Designing a nanobody against a flavodoxin-like domain

The target is a flavodoxin-like domain-containing protein from an Elusimicrobiota bacterium.

Target sequence: MEQKYKNLVIYYSLTGTTKLLAEKIAEILTCDTEEIIELKERKGILGFLKSSFEAAKEKLTKIKPLQTNIEKYEHIIICSPVWAMNIPPAIRTFVKNYCQKFNSVSFFCTLGGFGNKRFFSKLESLCNKKPFTCASFTKRDIDSGKYVEKLKNISKIFV

Starting nanobody, numbered sequentially along the chain: QVQLVESGGGLVQPGGSLRLSCAASGSTDGIKAMGWYRQAPGEQRESVASMNRLGRTKYADSVKGRFTISRDNAKNTVALQMNSLKPEDTAVYYCHAYDLENYEADEYWGQGTQVTVSS

All structures and binding effects are computed predictions, not measurements.

1. Problem: The binder's R56 forms a salt bridge with target E74 and hydrogen bonds with N7 and the backbones of K6 and F158. What does R56W do? Solution: The mutant roughly matches the starting design in silico and is not kept. Tryptophan lies against the same target residues plus H75 and hydrogen bonds to E74, so broader packing may offset the lost polar contacts.

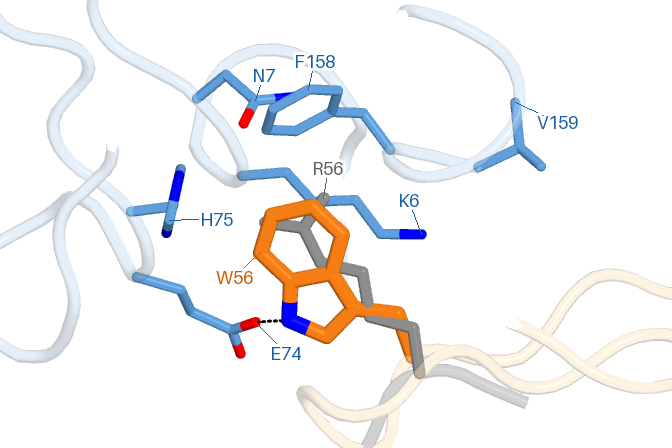
R56W beside target K6, N7, E74, H75 and F158, with the old side chain gray, the new one orange and target residues blue. These views use one predicted model apiece and draw its polar contacts as dashes; the text follows the consensus of the predictions, so the two can differ.

2. Problem: In the binder's CDR2, L54 rests against target H75 and F132. How does L54V fare? Solution: It underperforms the starting design in silico. Valine makes no lasting contact, the pose moves, and binder K32 loses target F132 and I157. The shorter side chain probably cannot reach the surface that leucine covers.

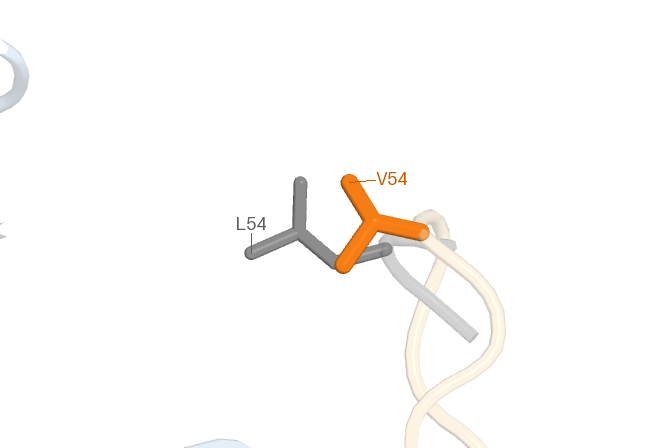
L54V, with the old binder superimposed on the new pose.

3. Problem: Binder K32, in CDR1, touches target F132 and I157 and hydrogen bonds to the F132 backbone, while binder R56 holds the polar patch around target E74. What follows from K32A with R56V? Solution: This mutant greatly underperforms the start in silico. It cannot be placed reliably on the target, perhaps because both sets of hydrogen bonds are removed, but neither substitution is tested alone.

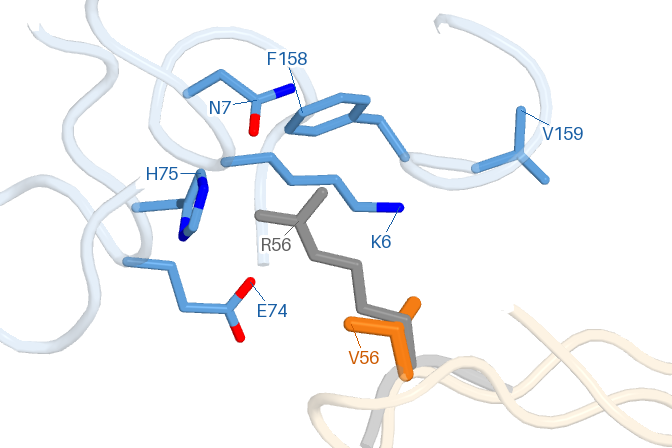
R56V laid onto the earlier design's pose, near target K6, N7, E74 and F158.

4. Problem: The binder's N52, in CDR2, hydrogen bonds to the backbone of target I157. What is the effect of N52A? Solution: In silico, it underperforms the start by a wide margin. No dependable binding pose emerges. Alanine's side chain cannot hydrogen bond, which suggests that the asparagine amide helps anchor the loop.

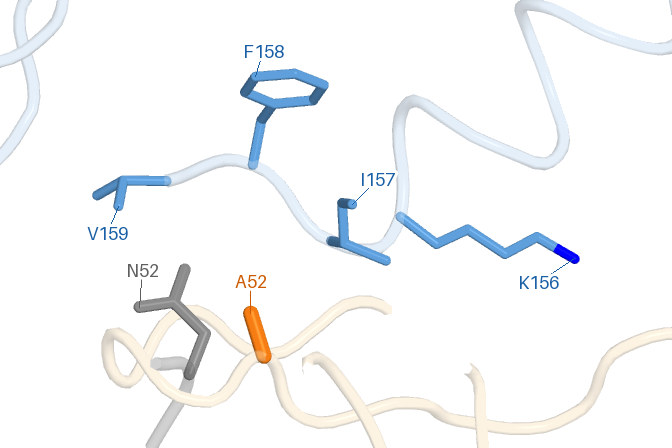
N52A near target K156, I157, F158 and V159.

5. Problem: A105, in the binder's CDR3, has no stable contact with the target. What happens with A105V? Solution: The mutant greatly outperforms the start in silico and becomes the best design so far. Valine settles against target N153 and I154, while binder L100 gives up its contact with I154. The added methyl groups probably fill space beside this target helix.

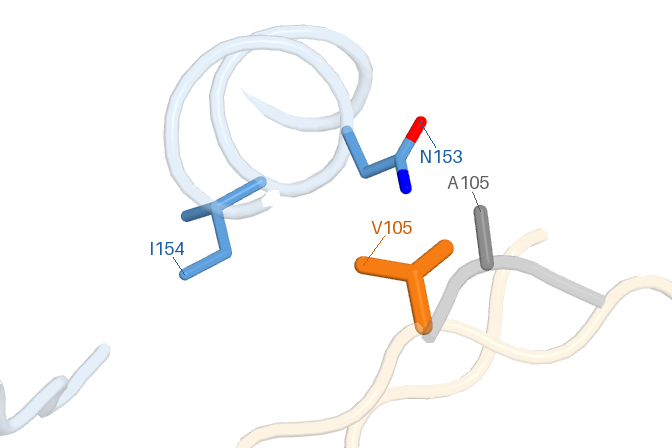
A105V beside target N153 and I154.

6. Problem: Binder K32 still engages target F132 and I157, and Y103 in CDR3 now lies against target F120, C134 and A135. How do K32I and Y103V do together? Solution: The pair heavily underperforms the best design so far in silico, leaving the pose uncertain. Losing lysine's backbone hydrogen bond, tyrosine's broad ring or both could be responsible.

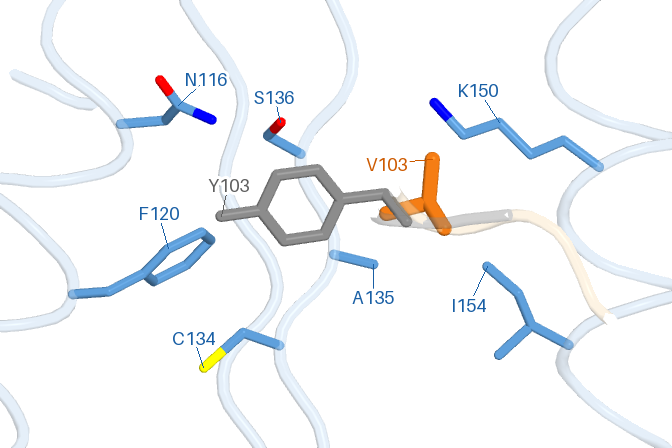
Y103V among target F120, C134, A135 and K150.

7. Problem: Binder N52 now hydrogen bonds to the backbones of target I157 and F158 and touches V159, which binder T57 only grazes. What comes of N52H with T57V? Solution: This mutant falls far short of the best design so far in silico. Histidine meets target F132 but makes neither hydrogen bond, V57 finds no steady partner, and binder R53 and R56 lose target F132 and K6, respectively. The missing amide is a plausible cause, as with N52A, though T57V may contribute.

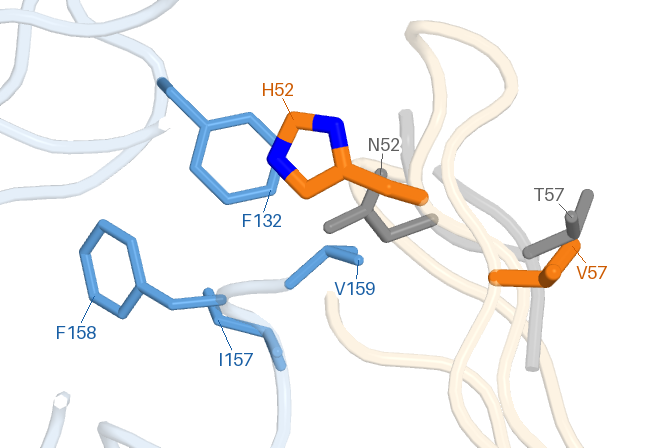
N52H and T57V near target F132, I157, F158 and V159.

8. Problem: Binder N52 holds the target backbone at I157 and F158, whereas E104 in CDR3 has no consistent contact. What about N52V with E104D? Solution: In silico, the mutant greatly underperforms the best design so far. The pose moves, valine touches target F132 and V159 without hydrogen bonding, and binder K32 loses its bond to F132. A new salt bridge from D104 to target K117 apparently cannot compensate, although the two substitutions' effects cannot be separated.

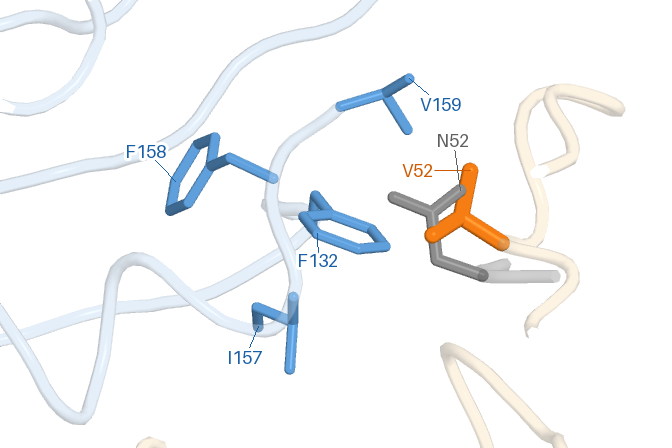
N52V near target F132, I157, F158 and V159.

9. Problem: R53, in the binder's CDR2, leans on target F132. Where does R53M lead? Solution: It is about level with the best design so far in silico, and arginine stays. Methionine touches the same ring, suggesting that this contact relies on the side chain's nonpolar stretch more than its charge.

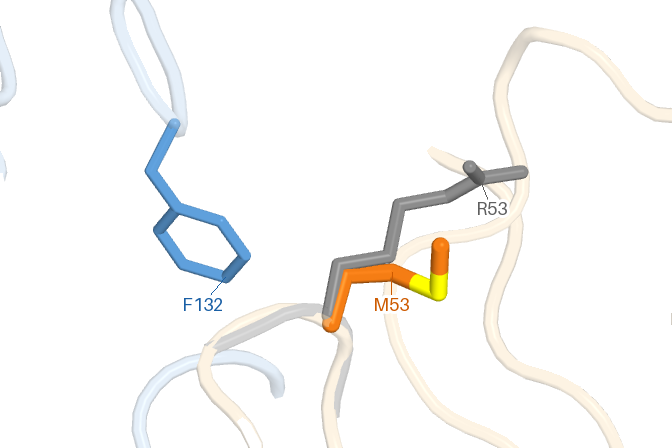
R53M beside target F132.

10. Problem: In CDR1, binder K32 contacts target F132 and I157, and A33 just brushes target V159. How does K32R with A33V compare? Solution: The mutant outperforms the best design so far in silico, and both substitutions are carried forward. Arginine preserves lysine's contacts, including the backbone hydrogen bond, and valine sits against target I157 and V159. Binder V105 also gains contact with target I157 and a backbone hydrogen bond to N153. Fuller nonpolar packing may explain the gain, but neither substitution can be credited alone.

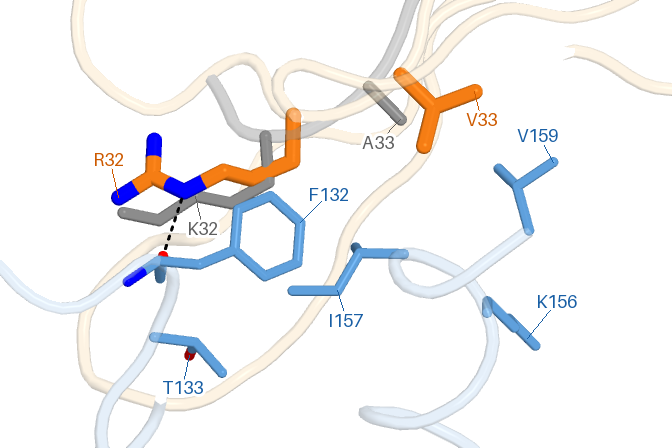
K32R and A33V near target F132, I157 and V159.

11. Problem: D106, in the binder's CDR3, has no regular partner on the target. What does D106E bring? Solution: Performance in silico is essentially unchanged, so the best design so far keeps aspartate. Glutamate also makes no lasting contact, which probably explains why the extra length matters little.

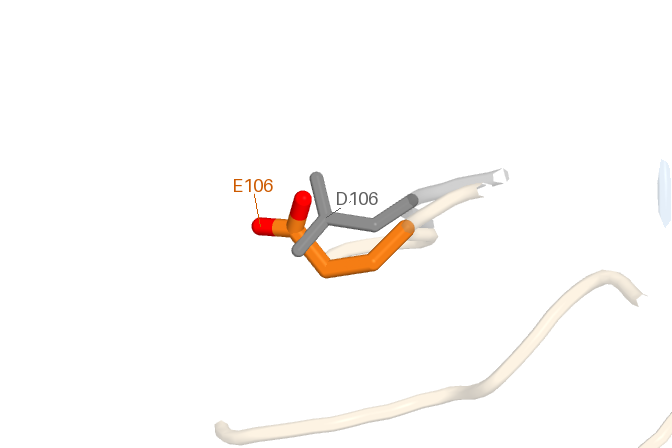
Close-up of D106E in the binder.

12. Problem: The binder's Y98, in CDR3, lies against target K156. What results from Y98Q? Solution: It underperforms the best design so far in silico. Glutamine only skims K156, binder Y103 trades target F120 and C134 for S136 and F137, and binder V105 loses its hydrogen bond to target N153. The ring likely both covers the lysine's hydrocarbon chain and supports the loop.

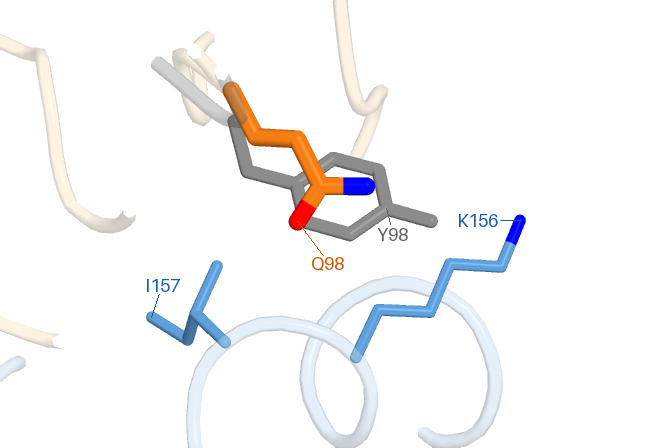
Y98Q beside target K156 and I157.

13. Problem: Binder Y103 currently touches target F120 and C134. How does Y103I perform? Solution: The best design so far outperforms this mutant in silico. Isoleucine contacts target A135, K150 and I154 instead, while binder V105 loses target I157 and its hydrogen bond to N153. A branched, purely nonpolar side chain may disturb how the loop meets the helix.

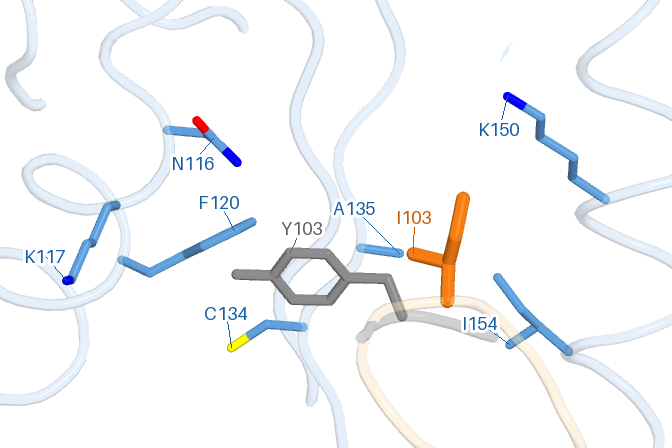
Y103I among target F120, C134, A135, K150 and I154.

14. Problem: Binder L54 still covers target H75 and F132. What happens with L54S? Solution: In silico, it underperforms the best design so far by a large margin. Serine holds no steady contact and the binder repositions, with its R32 and N52 losing interactions with target I157 and its R53 leaving target F132. Together with L54V, this suggests that leucine's reach and nonpolar bulk help set the pose.

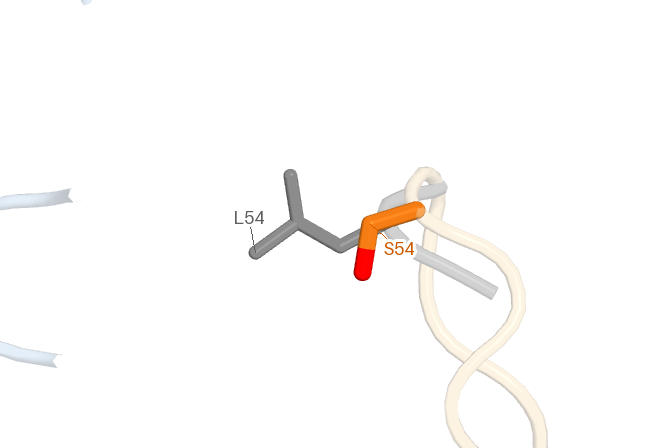
L54S, with the old binder superimposed on the new pose.

15. Problem: With binder Y103 resting on target F120 and C134, what does Y103E do? Solution: The mutant outperforms the best design so far in silico and replaces it. Glutamate lies along target A135 and S136, hydrogen bonds to the S136 backbone and side chain, and forms a salt bridge with target K150. These polar partners, which isoleucine cannot bond with, probably more than repay the loss of the ring.

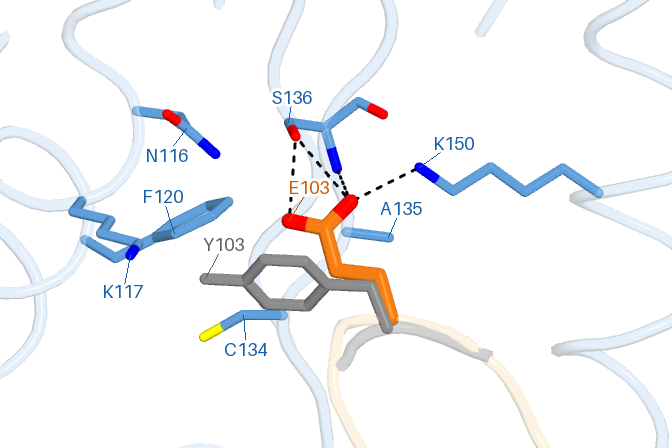
Y103E among target F120, C134, A135, S136 and K150.

The best design overall carries K32R, A33V, Y103E and A105V. It greatly outperforms the start in silico, and its interface is predicted with confidence.

Final sequence: QVQLVESGGGLVQPGGSLRLSCAASGSTDGIRVMGWYRQAPGEQRESVASMNRLGRTKYADSVKGRFTISRDNAKNTVALQMNSLKPEDTAVYYCHAYDLENEEVDEYWGQGTQVTVSS

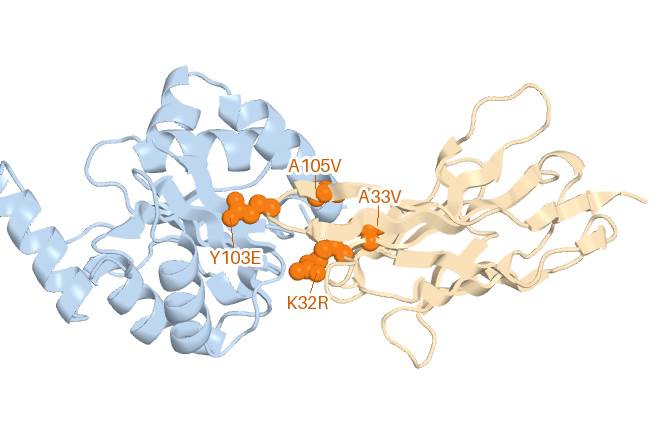
The final complex, with the target pale blue, the binder pale orange and the side chains that differ from the start as orange spheres.

What does this target want from a binder? The predictions favor nonpolar cover for target F132 and the stretch from N153 to V159, secured by hydrogen bonds to the target backbone. On the binder, that means leucine at 54, asparagine at 52, tyrosine at 98 and valine at 105, along with a long hydrogen bond donor at 32 paired with valine at 33. Glutamate at 103 suits target S136 and K150.

Binder position 53 tolerates methionine, 56 tolerates tryptophan, and 106 accepts either acid. The predictions argue against shortening L54, removing the N52 amide, exchanging the Y98 ring for glutamine or placing isoleucine at 103. Nonpolar residues at 32 also fare poorly, though they are tested only alongside other substitutions.